# Substitutions in a minibinder against a Trichocoleus methylmalonic aciduria and homocystinuria type D protein

Target sequence, possibly a single domain of the protein: MRMQYSVHSPTQFIQTYADQLLPDWSQPILSILVVLQQCSSLMLSRTLATETQKRQGREQFLQFGHQVALELESLGYLADLFDPATGWPLRSPPGRLHLDDVAVVRAALQYPTMAQGDCTLVIHPDWESAVYPSVLVSSAPLSLLETIAAQVSDRYLLDLHH

Starting minibinder, 86 residues: SDSDDDDGDPNSPSGRIYRRIMRNLASVYERLLGEEDEEEAEEIFDLNFDVFVPDHIGDELSPENIEKLKRKARELLRALRRKKQQ

Predicted complex (target, then binder):
């Protein structure tokens, strides 16, 4: 799956609810990594194909995001992935509030969204609704998160060519 | 009108709103079935409902109808938790 990422300051939602999202963090959330993955199918309905794409996107995000988190932690920062399937954090104890990845993308990237049945979908400028969003948060400065994400992305791409 | 109570039809306006809410809170419910502390489970439910549900409803329901919906959703949580415990 093609992967695109961007680094941002925390959205207003994440700043407001940081203690409810990640109660055990001793450092503030200073940066977020938004990951968007291109799917081969539009996410307009629940089919075997779209559910397989979601599982593949989740697995790819977990592989990429855990490596980013490990490297940030080795430098003394906190980092966590919000599970795109559930909205709960994967590396530290969950708080009382879950995270909505679509709302984060709308706030951070200002991409439009649309209602489809019971769901809200992101509309990507190049991929339309064929996109799987996911979010990592960190106490690292934006420039460091950007540098680490780029280094991990380059290593991930090199591993794919092996 | 006082009689828009057609909760039996899943494709009615109220049925669609209910399904949208249950989709948004599904992962919250799944976690809360495993939460042993009933008071904590209720607080987690209340927070996630209050934060997310009004944004998804917008102006479609009055505050009174939102509170009625919250009570229905909380009663469902309690029923599912009791069923899990036997």
């Amino acid at each position: 799956m093609r992967m695109q990422y961007s680094v941002h300051s925390p959205t207003q939602f994440i700043q407001t609810y940081a203690d409810q999202l990640l109660p055990d963090w001793s450092q503030p959330i200073l940066s977020i990594l938004v990951v968007l993955q291109q799917c081969s199918s539009l996410m307009l309905s629940r089919t075997l194909a779209t559910e397989t794409q979601k599982r593949q996107g989740r697995e790819q995000f977990l592989q990429f995001g855990h490596q980013v988190a490990l490297e940030l932690e080795s430098l003394g920062y906190l980092a966590d992935l919000f599970d795109p399937a559930t909205g709960w954090p994967l590396r530290s104890p969950p708080g009382r509030l879950h995270l909505d990845d679509v709302a984060v993308v709308r706030a951070a990237l200002q991409y439009p969204t649309m209602a489809q049945g019971d769901c809200t979908l992101v509309i990507h400028p190049d991929w339309e609704s064929a996109v799987y969003p996911s979010v990592l948060v960190s106490s690292a400065p934006l420039s460091l998160l950007e540098t680490i994400a780029a280094q991990v992305s380059d290593r991930y791409l090199l591993d794919l060519h092996h | 009108s006082d009689s828009d109570d057609d909760d039996g039809d899943p494709n009615s306006p109220s049925g669609r709103i209910y399904r949208r809410i249950m989709r948004n809170l599904a992962s919250v419910y799944e976690r809360l079935l495993g939460e042993e502390d009933e008071e904590e489970a209720e607080e987690i439910f209340d927070l996630n409902f209050d934060v997310f549900v009004p944004d998804h409803i917008g102006d479609e329901l009055s505050p009174e109808n939102i509170e009625k919906l919250k009570r229905k959703a909380r009663e469902l949580l309690r029923a599912l938790r009791r069923k899990k415990q036997q």

The site on the target is made largely of loops. Binder helix 1 lies against target Thr86, Trp88, Pro94, His98 and Asp118. Helix 2 follows the target loop from Arg96 to Asp100 and reaches the helical target residues Phe13, Tyr17 and Gln20. Below, residues belong to the binder unless marked as the target's.

All structures are computed, and every outcome is inferred from them rather than measured. Each step modifies the running best, initially the starting design, and is compared with it.

## Step 1: Arg20Leu/Val28Leu/Arg31Pro

In helix 1, Arg20 grazes target Asp118 and Val28 rests against target Trp88 and His98. Arg31 lies along target Trp88 and Pro94 and hydrogen-bonds to the backbone of target Gly95.

The variant comes out far behind in the prediction and is dropped. It has no reliable pose from which to read contacts. Proline cannot reproduce the reach of Arg31 and may distort the helix, but either leucine could also contribute.

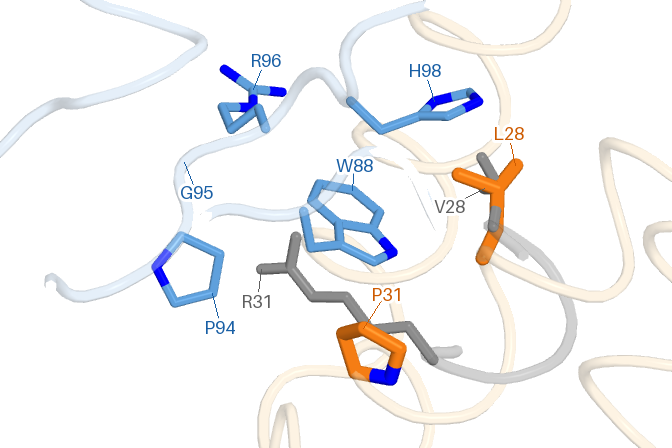
Arg31Pro and Val28Leu near target Trp88, Pro94 and His98, with old side chains in gray, new ones in orange and target residues in blue. The close-ups each come from a single predicted structure, whose polar contacts are dashed; the text counts only contacts that most of the models share.

## Step 2: Arg31Tyr/Phe52Arg/Glu75Asp

Arg31 contacts target Trp88, Pro94 and Gly95, while Phe52 in helix 2 sits among target Phe13, Leu97, His98 and Asp100. Glu75 in helix 3 has no lasting target contact.

The prediction puts this combination far behind, leaving the running best unchanged. No dependable complex emerges. Placing a charge in the partly hydrophobic surroundings of Phe52 is a plausible cause, although that substitution is not isolated.

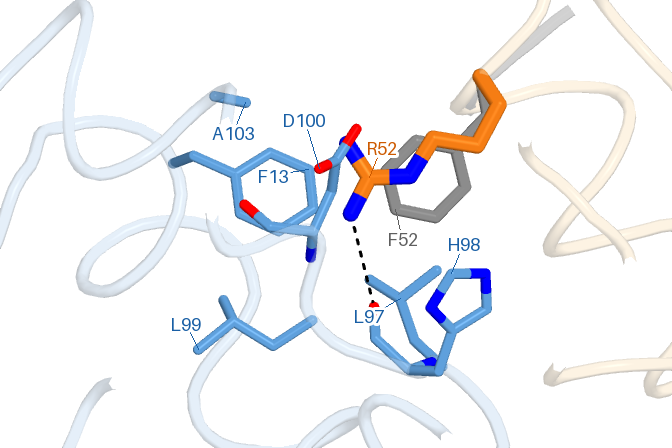
Phe52Arg among target Phe13, Leu97, His98 and Asp100.

## Step 3: Glu40Asp/Asn48Tyr/Val51Met

In helix 2, Glu40 forms a salt bridge with target Arg96, and Val51 touches target Phe13, Tyr17 and Leu97. Asn48 hydrogen-bonds to the backbone of target Arg96 and His98, and to the ring of that histidine.

This design falls far behind and is set aside. Its placement on the target is uncertain. Tyrosine probably cannot replace a compact amide against the loop backbone, though the other substitutions may share the cost.

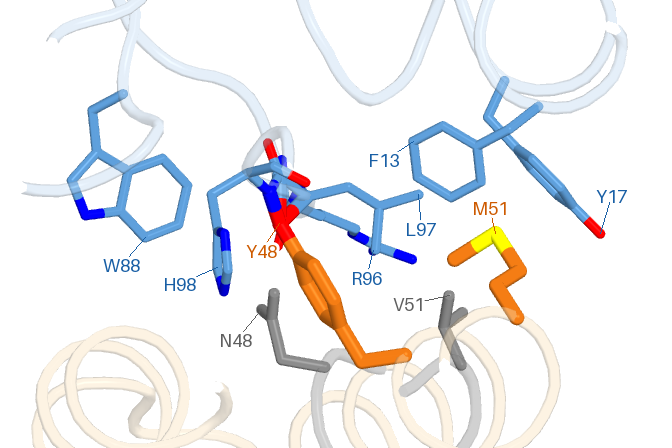
Asn48Tyr and Val51Met beside target Phe13, Tyr17, Arg96, Leu97 and His98.

## Step 4: Ile44Lys

Ile44 in helix 2 rests against target Arg96, which also pairs with binder Glu40 and Glu43.

Lysine alone leaves the design far behind in the prediction, so isoleucine stays. The binder has no well-defined pose. The likely reason is that a nonpolar support for the target arginine becomes a positive charge that repels it.

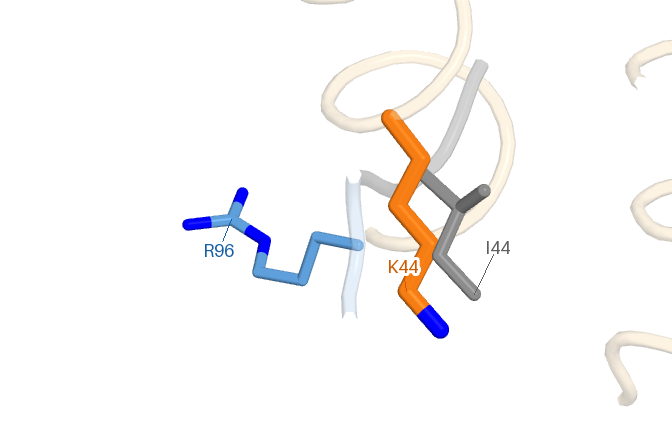
Ile44Lys next to target Arg96.

## Step 5: Ser27Pro

Ser27 in helix 1 touches target Thr86 and hydrogen-bonds to that residue's backbone, while its own backbone bonds to target Trp88.

The variant comes out ahead in the prediction and becomes the running best. Pro27 gives up the hydrogen bond to target Thr86 but keeps the other contacts. This does not explain the gain, though a rigid nonpolar ring may suit the local shape.

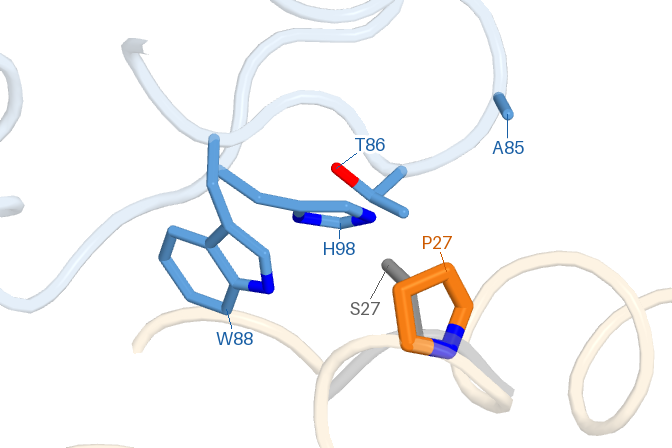
Ser27Pro beside target Ala85, Thr86, Trp88 and His98.

## Step 6: Arg20Pro

In the running best, Arg20 of helix 1 lies against target Ala115 and Asp118.

The two designs finish about level, and Arg20 is retained. Pro20 only brushes target Gly117 and Asp118, and His56 loses a hydrogen bond to target Asp100. The contacts of Arg20 appear to contribute little.

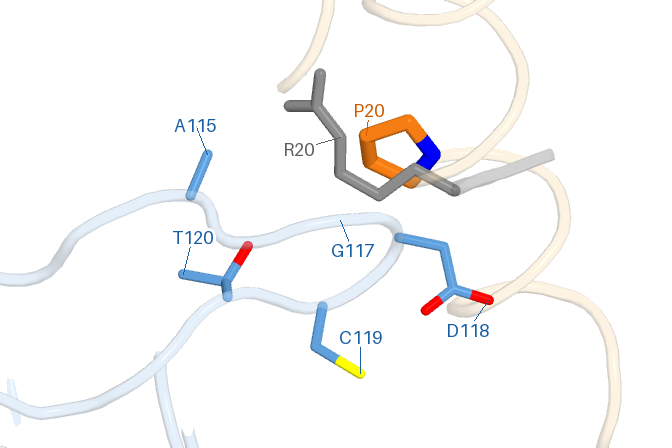
Arg20Pro near target Ala115, Gly117 and Asp118.

## Step 7: Leu25Ala/Leu47Ile/Asn48Asp

Leu25 in helix 1 just reaches target His98. In helix 2, Leu47 contacts target Gln20, Arg96 and Leu97, and Asn48 bonds to the target loop backbone.

The result is far behind the running best and is discarded. No trustworthy pose is predicted. Aspartate matches asparagine in size, but its side chain cannot donate a hydrogen bond. Together with step 3, this suggests a need for the amide, although neither step isolates it.

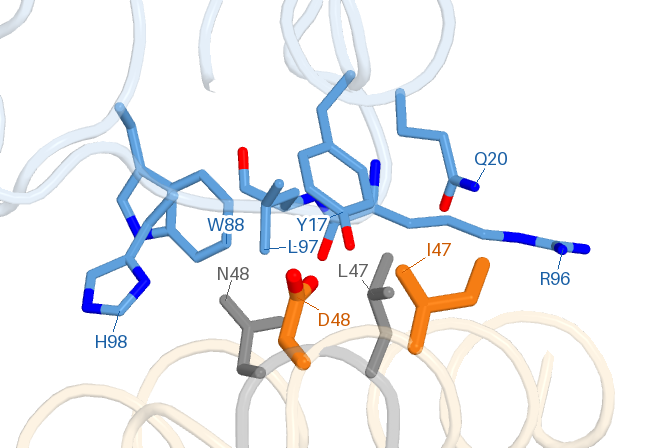
Asn48Asp and Leu47Ile, with the variant overlaid on the earlier design's pose, near target Gln20, Arg96, Leu97 and His98.

## Step 8: Arg19Asn/Arg23Asn/His56Trp

In helix 1, Arg19 forms a salt bridge with target Asp118. Arg23 touches target Asp118 and Cys119 but sits close to the positive target residues Arg46 and Lys54. His56 in helix 2 hydrogen-bonds to target Asp100.

Together the substitutions move ahead in the prediction, and all are carried forward. Asn19 lacks the salt bridge, Asn23 bonds to the backbone of target Asp118, and Trp56 preserves the bond to target Asp100. Elsewhere, Asn24 loses its backbone bond to target His98, and Val28 parts from target Trp88. Relief of charge repulsion, the new hydrogen bond and the larger ring could each help.

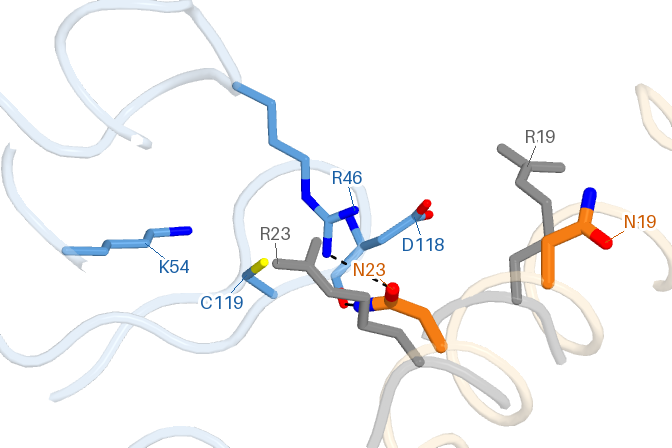
Arg23Asn and Arg19Asn with target Arg46, Lys54, Asp118 and Cys119.

## Step 9: Val51Ile

Val51 in helix 2 occupies the hydrophobic patch of target Phe13, Tyr17 and Leu97.

Isoleucine comes out about even and is not adopted. It touches the same residues, while Asp55 now lies near the like-charged target Asp100. The patch seems to accommodate an extra methylene group without rewarding it.

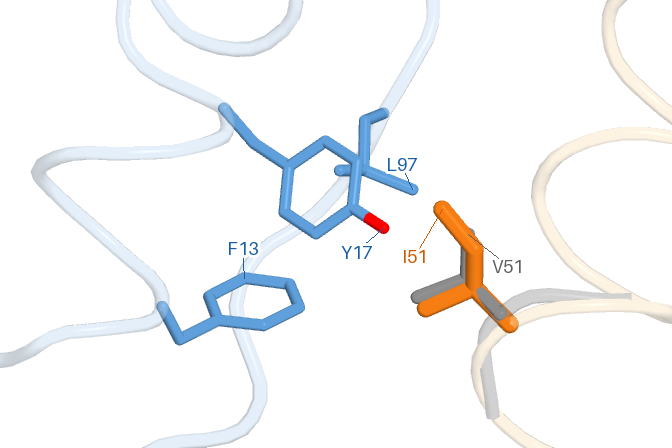
Val51Ile against target Phe13, Tyr17 and Leu97.

## Step 10: Pro54Met

Pro54 in helix 2 makes no persistent contact with the target.

The prediction places methionine ahead, and it joins the running best. Met54 reaches target Phe13, Asn24 bonds to target His98, and Val28 returns to target Trp88. In exchange, Phe52 leaves target Phe13 and Leu97, Asn48 loses its bond to the target His98 ring, and Asp55 approaches target Asp100. A flexible nonpolar chain against an aromatic ring plausibly helps, as may freeing the backbone from proline.

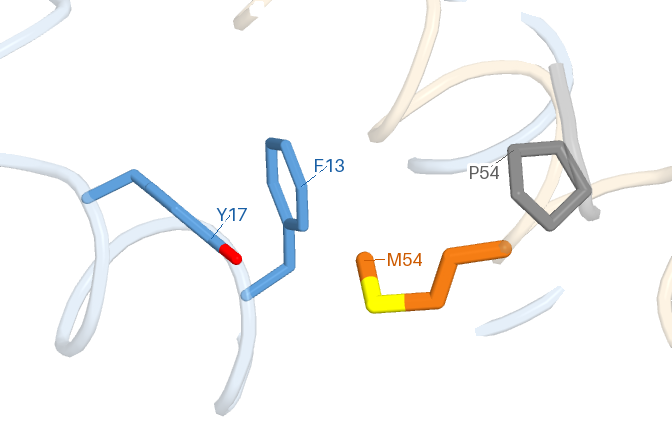
Pro54Met near target Phe13 and Tyr17.

## Step 11: Arg20Tyr/Asn24Asp/Leu25Tyr

Along helix 1, Arg20 touches target Asp118, Asn24 hydrogen-bonds to target His98, and Leu25 has no stable target partner.

This variant lands far behind in the prediction and is dropped. Neither tyrosine engages the target steadily, and Asp24 merely skims target Asp118. Pro27 loses its bond to target Trp88, and Trp56 no longer rests against target Asp100. Trading a hydrogen bond for an acid near another acid may be costly, but the bulky tyrosines could also shift the helix.

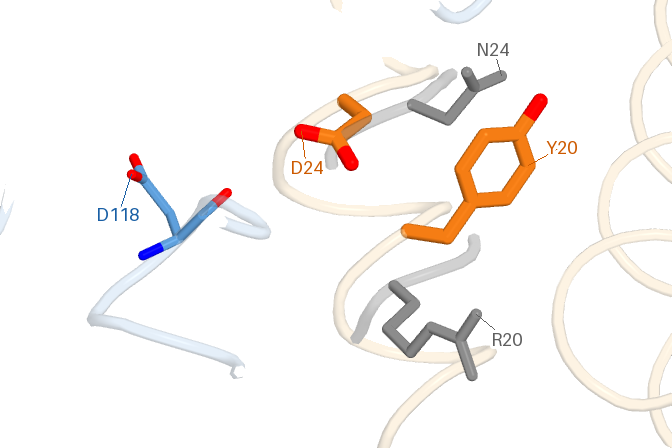
Arg20Tyr and Asn24Asp near target Asp118, with the old binder overlaid on the new pose.

## Step 12: Asn19Met

Asn19 in helix 1 makes only glancing contact with target Asp118.

The prediction is essentially unchanged, so asparagine remains. Met19 touches the same residue just as lightly, suggesting that this position is too peripheral for added hydrophobic surface to matter.

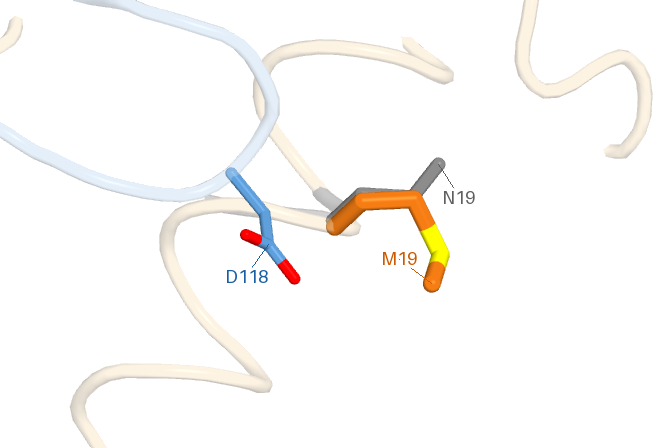
Asn19Met beside target Asp118.

## Step 13: Asp55Ser

Asp55 in helix 2 sits near the negative target Asp100, and its backbone hydrogen-bonds to target Arg106.

Serine finishes roughly level and is not carried forward. It removes the like-charge pairing and keeps the backbone bond. The repulsion is therefore probably mild, perhaps offset by the nearby target arginine.

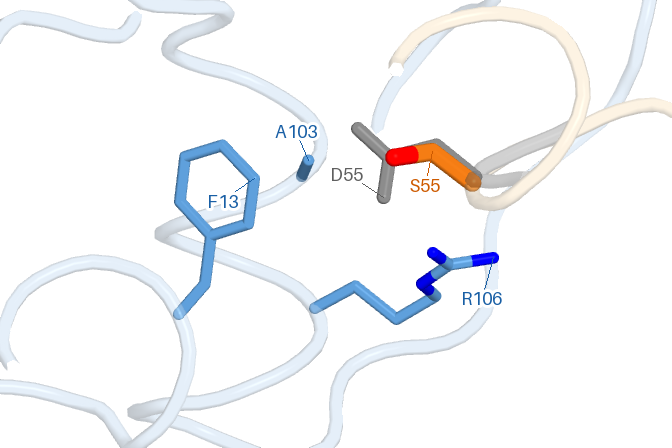
Asp55Ser with target Phe13, Ala103 and Arg106.

## Step 14: Asn19Arg/Pro27Asp/Trp56Tyr

Asn19 grazes target Asp118, and Pro27 contacts target Thr86 and Trp88. Trp56 bonds to target Asp100 and spreads across target Val102, Ala103, Arg106, Thr113 and Thr120.

The combination comes out behind in the prediction, and the running best stands. Arg19 restores its salt bridge, but Asp27 lacks the backbone bond to target Trp88. Tyr56 bonds to target Asp100 and the backbone of target Ala103, yet no longer reaches target Val102 or Thr113. The smaller ring or the charge at position 27 may outweigh the added polar contacts.

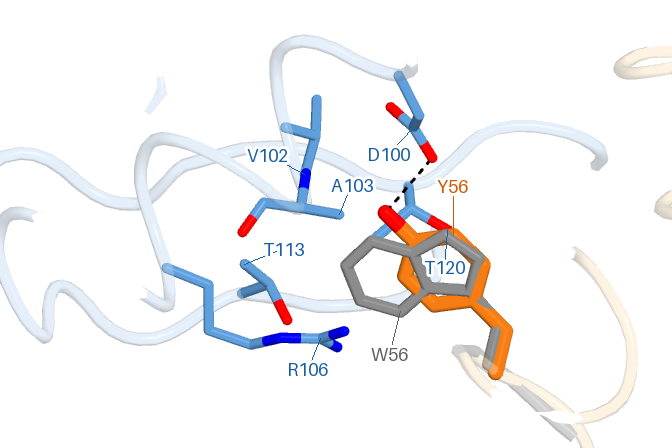
Trp56Tyr among target Asp100, Val102, Ala103, Arg106, Thr113 and Thr120.

## Step 15: Glu40Asn

Glu40 in helix 2 forms a salt bridge with target Arg96.

Neither design pulls ahead, and glutamate is kept. Asn40 scarcely reaches the target arginine. The salt bridge appears dispensable, possibly because Glu43, Ile44 and Leu47 also contact that residue.

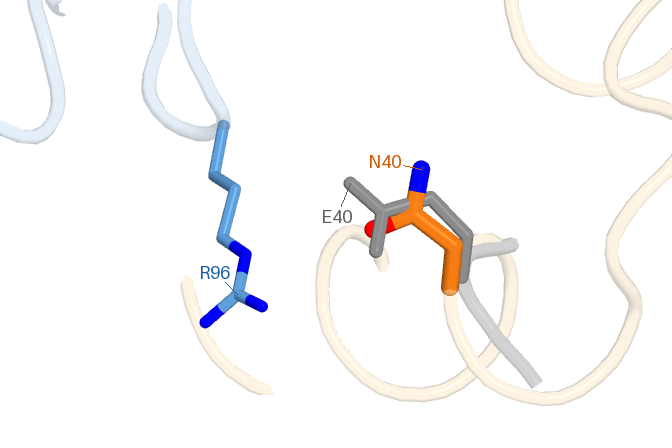
Glu40Asn next to target Arg96.

## Step 16: Val28Arg

Val28 in helix 1 sits against the rings of target Trp88 and His98.

Arginine falls behind in the prediction and is not retained. It keeps both contacts and hydrogen-bonds to target His98 and the backbone of target Thr86, while Asn48 regains its bond to the target His98 ring. However, Asn24 loses its bond to that histidine, and Pro27 disengages from target Thr86 and Trp88. The long side chain seems to gain contacts at its neighbors' expense.

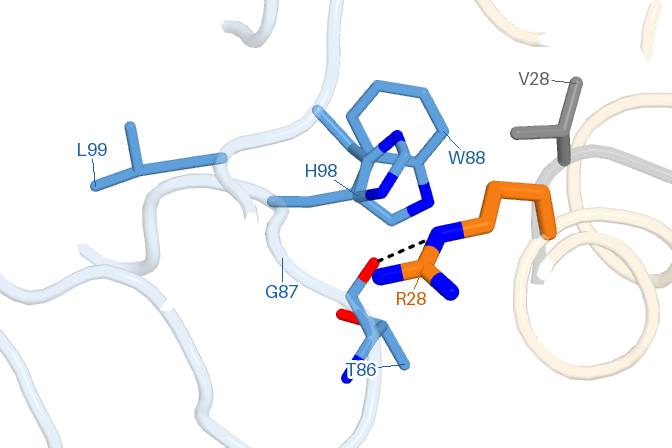
Val28Arg beside target Thr86, Trp88 and His98.

## The design with Arg19Asn/Arg23Asn/Ser27Pro/Pro54Met/His56Trp

The best design overall is that of step 10, which includes the substitutions from steps 5 and 8. It comes out far ahead of the start, and its interface is predicted with confidence.

Final sequence: SDSDDDDGDPNSPSGRIYNRIMNNLAPVYERLLGEEDEEEAEEIFDLNFDVFVMDWIGDELSPENIEKLKRKARELLRALRRKKQQ

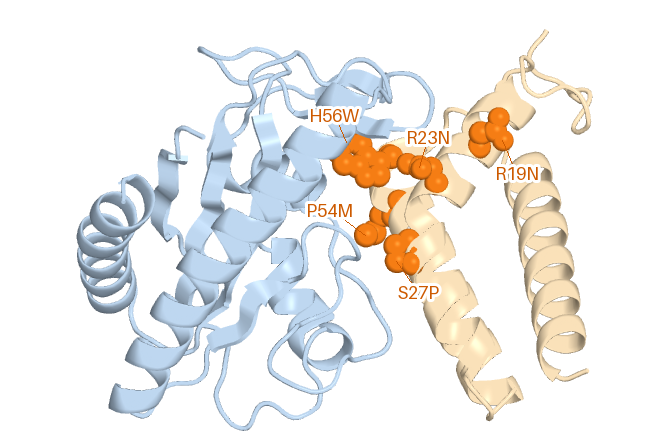
The whole final complex, with the target in pale blue, the binder in pale orange and side chains that differ from the start as orange spheres.

## What the predictions favor against this target

On helix 2, the predictions favor nonpolar side chains around a small hydrogen-bonding amide. Ile44 and Leu47 support target Arg96, Val51 and Met54 cover the patch around target Phe13, and Asn48 bonds to the target loop backbone. Trp56 adds a broad ring that also bonds to target Asp100. Single substitutions support the choices of Ile44 and Met54, whereas the case for Asn48 and Trp56 rests on combined changes.

On helix 1, they favor compact nonpolar residues at positions 27 and 28, against target Thr86, Trp88 and His98. With less certainty, they favor neutral amides at 23 and 24, and a long hydrogen-bond donor at 31 that reaches target Gly95.

The clearest changes to avoid are lysine at 44 and arginine at 28. Replacing Arg31, Asn48 or Phe52, or placing an acid at 24 or 27, is suspect but never tested alone. Positions 19, 20, 40, 51 and 55 each tolerate the single substitution tried there. In these predictions, an extra salt bridge or hydrogen bond appears to matter less than preserving the fit against target Trp88 and the target loop from Arg96 to Asp100.